# Designing a minibinder against a CBM6 domain

The target comes from a CBM6 domain-containing protein of a Myxococcales bacterium. The site is a surface formed mostly by β-strands, and the binder is a 63-residue helical miniprotein.

Target sequence: MATKANFEVIWFYQHLGDNEGDLPTNAQWEGDATSERVFHIEGRPTGTGYITLQVYDVEQNDHQIKINGRFLPGYDIRPSGTKTWATWTDVIEHDVLRQGRNTIQIVRNRSDHDNFIIDNVIVHWKEQG

Starting binder: SMFEFRSAVLSLVSEAKKRGEPKTRRATIAYLRRIRKGQDERQKLFVLSLINSLQWVLENSDQ

This is the structural model for those sequences.
Amino acid sequence: MATKANFEVIWFYQHLGDNEGDLPTNAQWEGDATSERVFHIEGRPTGTGYITLQVYDVEQNDHQIKINGRFLPGYDIRPSGTKTWATWTDVIEHDVLRQGRNTIQIVRNRSDHDNFIIDNVIVHWKEQG
Amino acid sequence: SMFEFRSAVLSLVSEAKKRGEPKTRRATIAYLRRIRKGQDERQKLFVLSLINSLQWVLENSDQ
């Protein structure tokens, strides 16, 4: 079976944090977690994938990425700097992505007062079929 | 606007992905590199991410 590499772009542009007023922005306020987004994978995912995240004004560690209800291991979003855009990349382990319907959500570290924006997210995978 | 820019760029990238030919993907990457120069930081990072995604597809798909 031939292997095809693919990706999907998911646009959040959502503001996470503990106080809406602490980061002036027109991004949609969501508080502790983004809305849940759905993306579809046509073939059977194989091996590991990866995720690229575009963030703004991240000042603390330990914000998490949830795919199909499971948190990705490790600390997936690192500080970008005050009022600064950054792009981060992390691995998606095998068996996380599924053929058909997948969900994704970003969840802030609730033990801090960080207010940041999660913008574009790009999920990458390889598939057969 | 950011919405209009994003939509136009994604339409181009989606077409490059869908057609499957390496020539089309390389041409799209070259174009994205050219338009990236005129963008603000948010848009520059987004365009760079799309370039990297297309490059990854080129490197990781069977012909």
């Amino acid at each position: 079976m031939a292997t095809k590499a693919n990706f999907e772009v998911i646009w959040f542009y959502q503001h996470l944090g503990d106080n809406e007023g602490d980061l002036p922005t027109n991004a949609q306020w969501e508080g502790d977690a983004t809305s849940e987004r759905v993306f579809h994978i046509e073939g059977r995912p194989t091996g590991t994938g990866y995720i690229t995240l575009q963030v703004y004004d991240v000042e603390q560690n330990d914000h998490q990425i949830k795919i199909n209800g499971r948190f990705l291991p490790g600390y997936d979003i690192r500080p970008s700097g005050t009022k600064t855009w950054a792009t981060w990349t992390d691995v998606i382990e095998h068996d996380v992505l599924r053929q058909g319907r997948n969900t994704i959500q970003i969840v802030r570290n609730r033990s801090d007062h960080d207010n940041f924006i999660i913008d574009n997210v790009i999920v990458h995978w390889k598939e057969q079929g | 606007s950011m919405f209009e820019f994003r939509s136009a760029v994604l339409s181009l990238v989606s077409e490059a992905k869908k057609r499957g030919e390496p020539k089309t993907r390389r041409a799209t990457i070259a174009y994205l590199r050219r338009i990236r120069k005129g963008q603000d930081e948010r848009q520059k990072l987004f365009v760079l991410s799309l370039i990297n995604s297309l490059q990854w597809v080129l490197e990781n798909s069977d012909q």

All structures and binding effects described here are computed, and none has been measured. Each mutant is made from, and compared with, the best design so far, called the parent sequence. Mutations always refer to binder residues.

## The W11 patch and the middle of the site

What happens when F3M and F46Q are made together? F3, in helix 1, rests on target W11, while F46, in helix 3, lies against target V9 and N120.

The mutant ranks lower. M3 has no stable contact, Q46 meets target W11 and hydrogen-bonds to target D119, and binder R6 loses its hydrogen bond to target N120. Lost aromatic packing may be responsible, but this pair cannot show at which position.

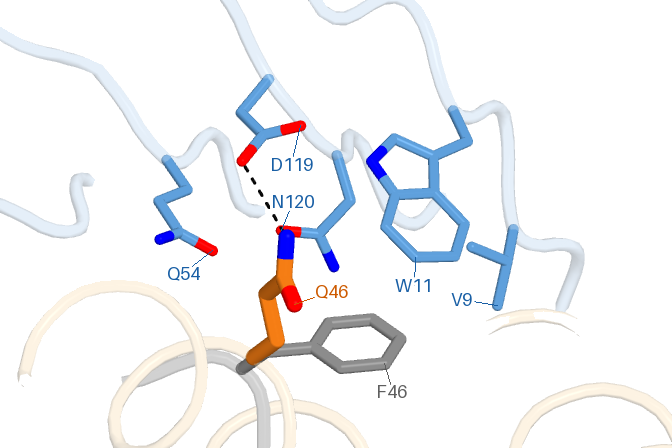
F46Q is shown with target V9, W11, Q54, D119 and N120, with the old side chain gray, the new one orange and target residues blue. Dashes in these pictures mark polar contacts in a single prediction; the text goes by what most predictions agree on, which may be fewer bonds.

How does F3M fare alone, replacing the ring that lies on target W11?

Predicted affinity is essentially unchanged. M3 now packs on W11, so a flexible nonpolar chain seems adequate here. That points to F46Q, alone or in combination, as the earlier problem.

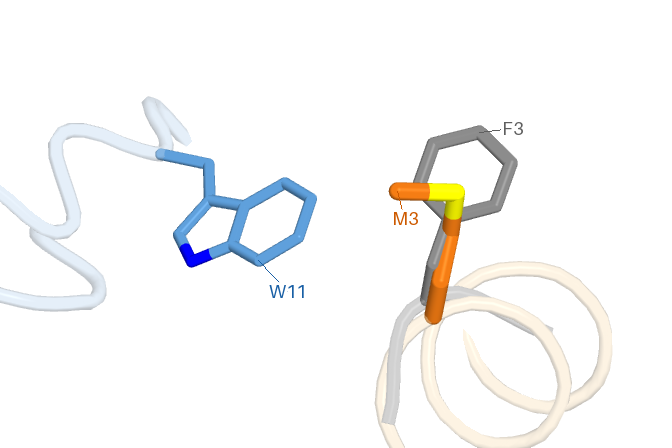
F3M is shown beside target W11.

What do S49E and S53D do in helix 3? S49 only grazes target T52, T87 and I122, whereas S53 sits against target F7 and hydrogen-bonds to target H124.

The modelled interaction gets much weaker. E49 packs on T52 and I122 and D53 keeps the serine's partners, but binder R42, L45 and F46 each lose a contact. Partly burying two carboxylates near nonpolar side chains probably costs favorable interactions with water, though neither mutation is tested alone.

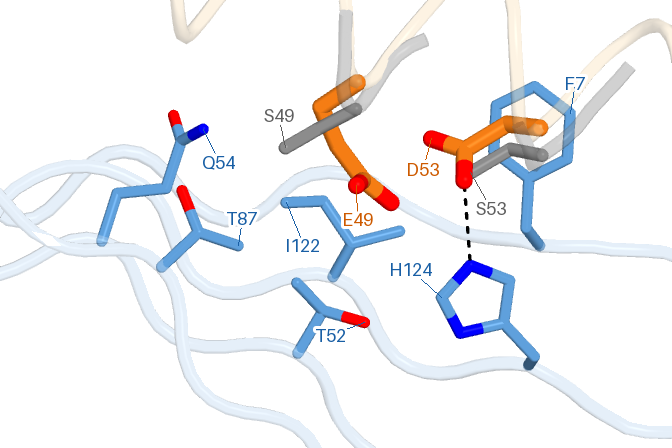
S49E and S53D are shown with target F7, T52, Q54, T87, I122 and H124.

## Helix 3 and the tail

Does L50I matter, given that binder L50 only brushes target V9 and I122?

This mutant ranks higher, and L50I is carried forward. I50 touches the same residues just as lightly, and binder V57 gains contact with target N6. The branched side chain may subtly reseat the helix, but the contacts offer no clear explanation.

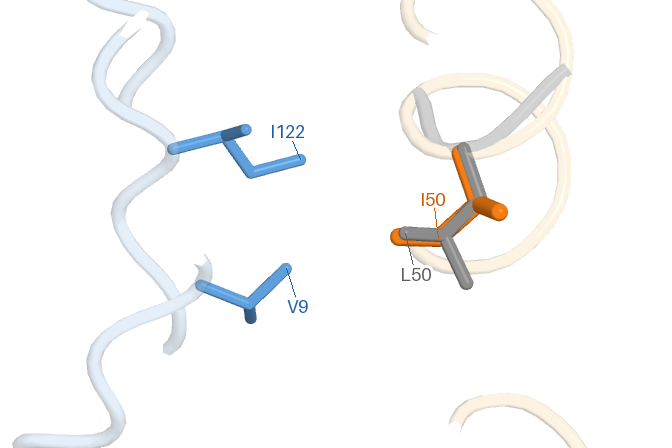
L50I is shown near target V9 and I122.

What follows from pairing L45I with S61T? L45 lies on target W85 and A86, and S61, in the tail after helix 3, hydrogen-bonds to the backbone of target A5.

Predicted affinity is higher, so both mutations enter the parent sequence. I45 packs on target Q54 and W85 and forms a backbone hydrogen bond to Q54, which also gains a hydrogen bond from binder S49. T61 keeps the bond to A5 and adds packing on target K4, plausibly through its extra methyl group. Either mutation, or both, could supply the gain.

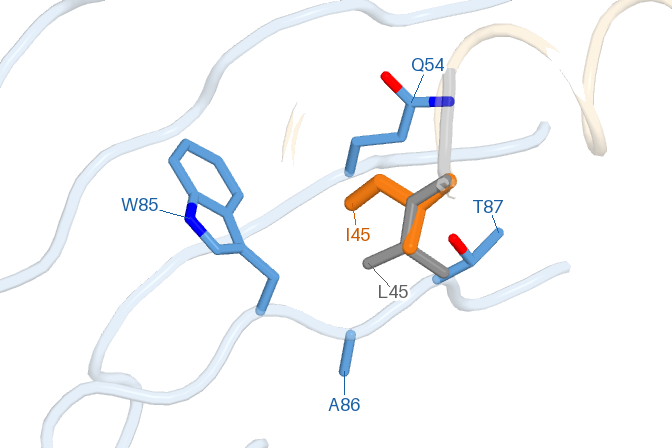
L45I is shown with target Q54, W85, A86 and T87.

How does S49N compare, now that S49 hydrogen-bonds to target Q54?

The two designs rank about equally, and serine stays. N49 instead packs on and hydrogen-bonds to target T87, while binder I45 and F46 give up some contact with Q54. One neutral polar interaction apparently substitutes for another.

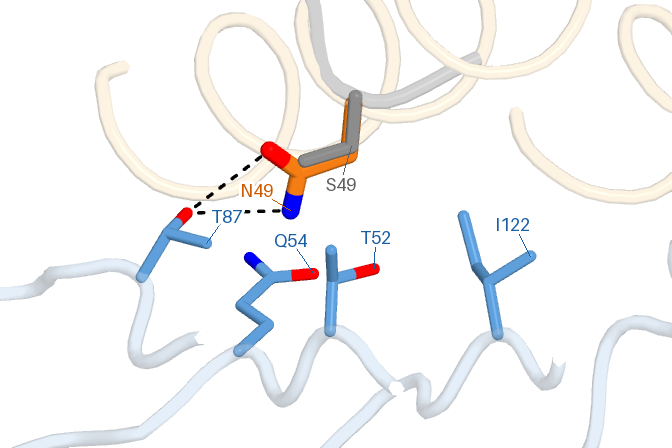
S49N is shown with target T52, Q54, T87 and I122.

What is the effect of R6M with V57L? R6, in helix 1, lies on target W11 and hydrogen-bonds to target N120. V57, late in helix 3, touches target A5 and F7.

The mutant is inferior by the score. M6 keeps the packing without the hydrogen bond. L57 adds target N6 to its contacts, but binder T61 loses its hold on target K4 and A5, and binder D62 leaves target A2. The larger leucine may displace the tail, although the two mutations cannot be separated.

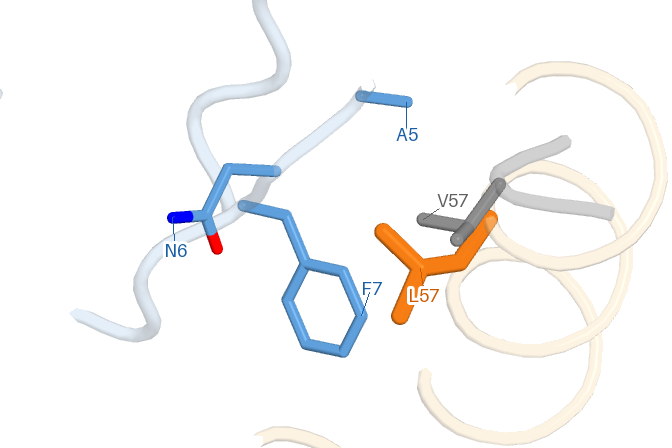
V57L is shown with target A5, N6 and F7.

## Around W11 and W85

What does R6W do to the position that touches target W11 and hydrogen-bonds to target N120?

Predicted affinity is lower. W6 packs on both residues and still hydrogen-bonds to N120, so the contacts do not account for the drop. A bulky, rigid ring may simply suit this spot poorly.

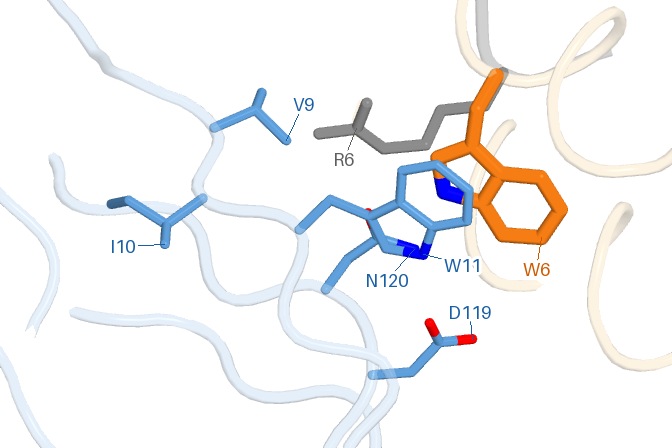
R6W is shown with target V9, I10, W11, D119 and N120.

And R42W, in helix 3? R42 lies against target Y13 and W85 and forms a salt bridge with target D119.

The modelled interaction gets weaker. W42 keeps W85 and makes a backbone hydrogen bond to target Q54, but loses Y13 and the salt bridge, and neighboring binder residues lose their Q54 contacts. Arginine probably fits because it can both lie along aromatic rings and pair with an acid.

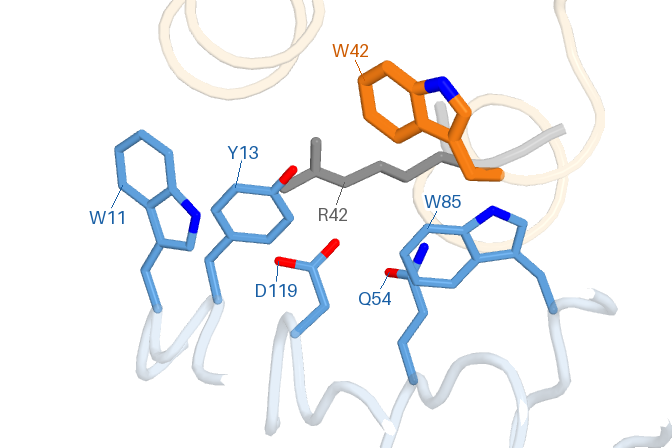
R42W is shown with target W11, Y13, Q54, W85 and D119.

How does the charge reversal E41R turn out, where E41 rests on target W85?

The ranking hardly moves, and the mutation is not kept. R41 still packs on W85 and adds a hydrogen bond to its backbone. The sign of the charge seems to matter little here.

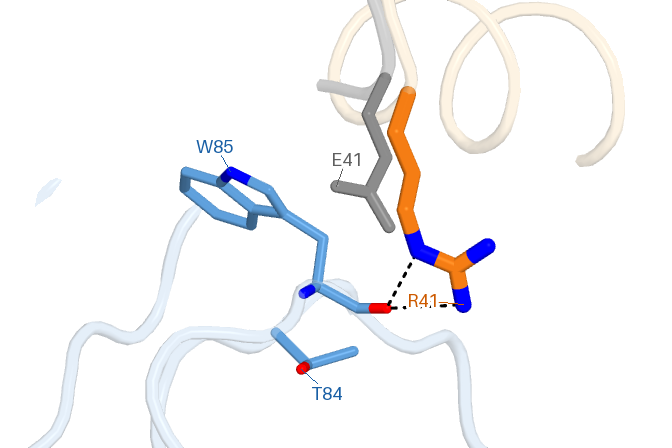
E41R is shown with target T84 and W85.

## Along helix 1

What does F3M do in the current parent sequence, where F3 still lies on target W11?

Again, predicted affinity is about the same. M3 preserves the contact, supporting the idea that this position need not be aromatic. F3 remains.

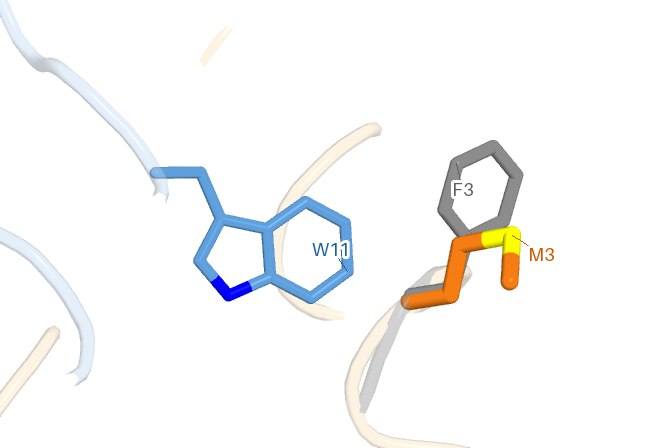
F3M is shown next to target W11.

What comes of S11R, at a binder position with no lasting target contact?

The mutant is level with the parent sequence by the score and is set aside. R11 makes no stable contact either, so its charge presumably stays in solvent.

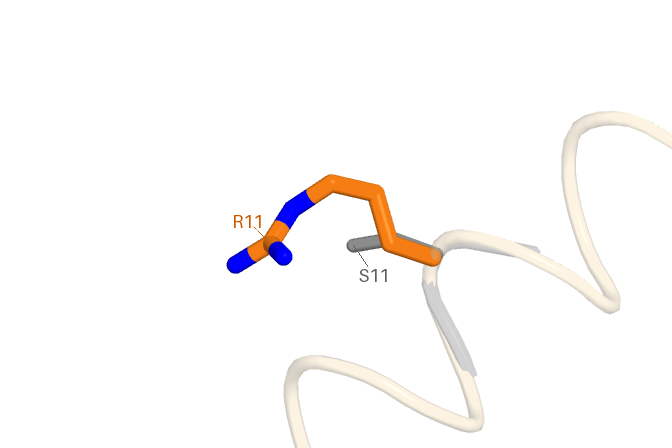
S11R is shown, with no target residue near enough to draw.

How does R6D fare, putting an acid in place of the arginine that meets target W11 and N120?

It ranks about the same, so R6 stays. D6 packs on and hydrogen-bonds to W11, despite lying near the like charge of target D119. Binder M2, L10 and K17 gain contacts, while I45, F46 and S49 lose theirs with target Q54. Neither the positive charge at position 6 nor those Q54 contacts appear essential.

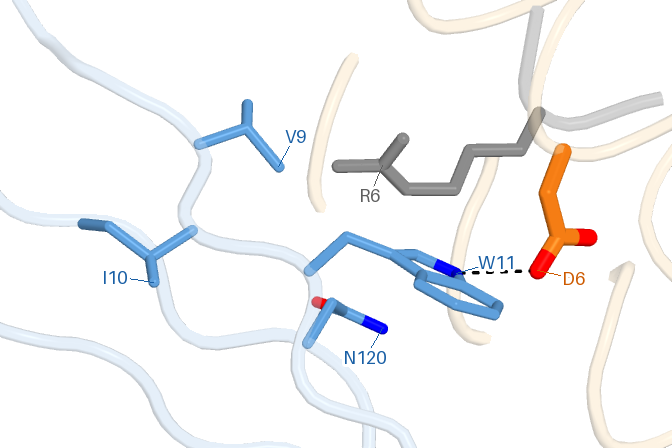
R6D is shown with target V9, I10, W11 and N120.

## The nonpolar contacts and helix 2

What happens when I50L is combined with W56Y? Binder I50 lightly touches target F7, V9 and I122, and W56, in helix 3, spreads across target A5, Y50, H124, W125 and K126.

Predicted affinity shows little change, and neither mutation is adopted. L50 packs on I122, and Y56 keeps all the tryptophan's partners except K126. Another aromatic ring seems able to cover this patch, though the two effects could offset each other.

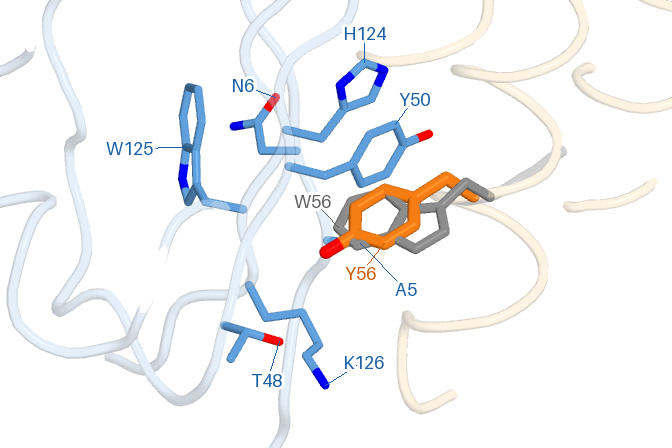
W56Y is shown with target A5, N6, T48, Y50, H124, W125 and K126.

What is the result of L10G, in helix 1, where L10 rests on target V9?

The mutant ranks far lower. G10 has no stable target contact, and several helix 3 contacts with target Q54 disappear. Glycine likely leaves a gap over V9, and it may also destabilize the helix.

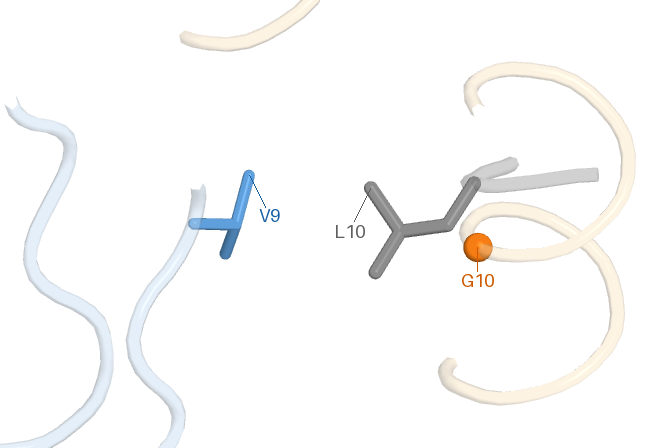
L10G is shown beside target V9.

Does R25M make a difference, given that R25 sits in helix 2 without a lasting target contact?

The mutant is superior by the score and becomes the parent sequence. M25 has no stable target contact either, so the interface does not explain the gain. An effect on the binder's own fold is one possibility.

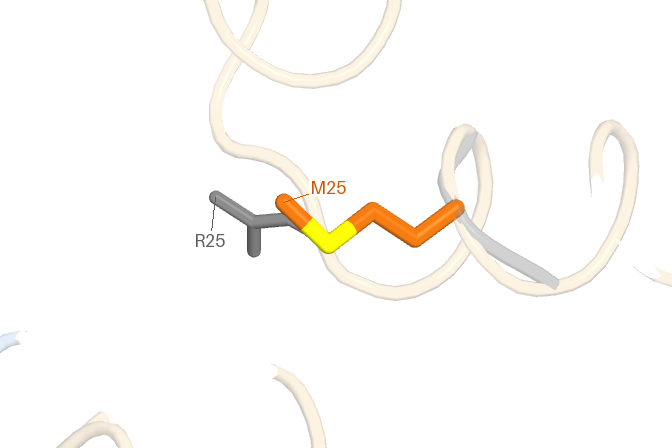
R25M is shown, with no target residue within drawing range.

How does L54M compare, in helix 3, where L54 lies against target F7?

The modelled interaction is about as strong as before, and leucine is retained. M54 also packs on F7, suggesting that either nonpolar side chain serves.

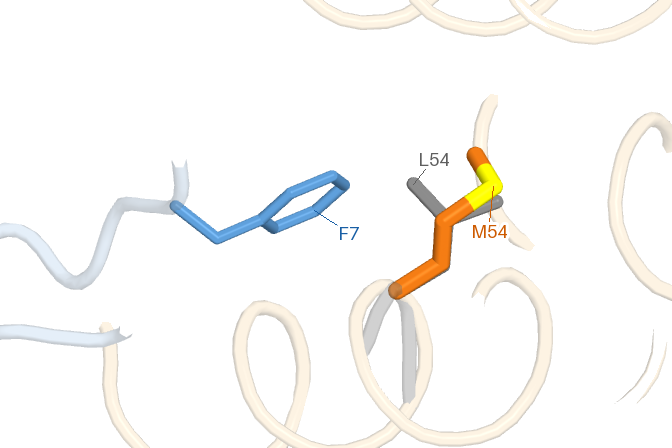
L54M is shown with target F7.

What does W56V do at the patch formed by target A5, Y50, H124, W125 and K126?

Predicted affinity is lower. V56 only skims A5 and Y50. Binder N60 stops packing on K126, and binder T61 loses target K4 and A5. Valine is probably too small to span a surface that tryptophan and tyrosine both cover.

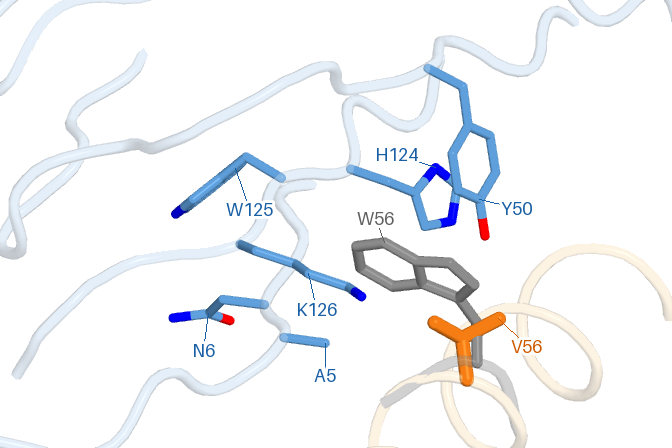
W56V is shown with target A5, N6, Y50, H124, W125 and K126.

## What this target wants from a binder

The best design carries R25M, L45I, L50I and S61T. It ranks far higher than the starting binder, and its interface is predicted with confidence.

Its sequence is: SMFEFRSAVLSLVSEAKKRGEPKTMRATIAYLRRIRKGQDERQKIFVLSIINSLQWVLENTDQ

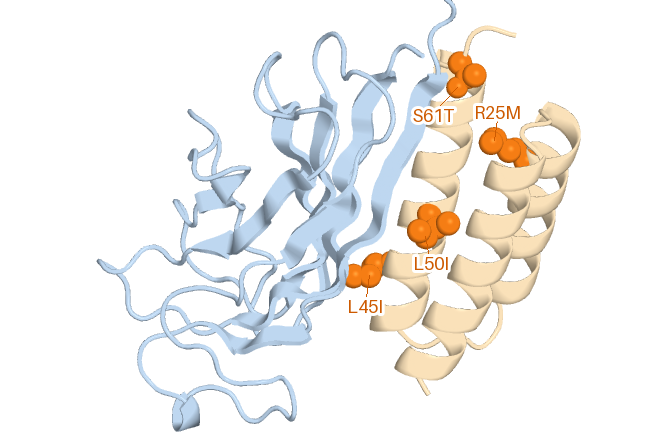
The whole final complex is shown with the target pale blue, the binder pale orange and the side chains that differ from the start as orange spheres.

The predictions favor nonpolar cover over target F7 and V9, supplied by binder L10, V13, L54 and V57, and a large aromatic at binder position 56 against target Y50, H124 and W125. They also favor keeping F46 near target N120, and R42 against target Y13 and W85 with its salt bridge to target D119.

Isoleucine is preferred at binder position 50 when changed alone, I45 and T61 are favored as a pair, and M25 helps for reasons unclear. Small neutral polar residues suit binder positions 49 and 53. Binder K17, N60 and D62 add hydrogen bonds but are never varied, while positions 3, 11, 41 and 54 tolerate the substitutions tried.

The predictions argue against glycine at binder position 10, valine at 56, tryptophan at 6 or 42, and paired acids at 49 and 53. They also disfavor R6M with V57L, and probably glutamine at 46.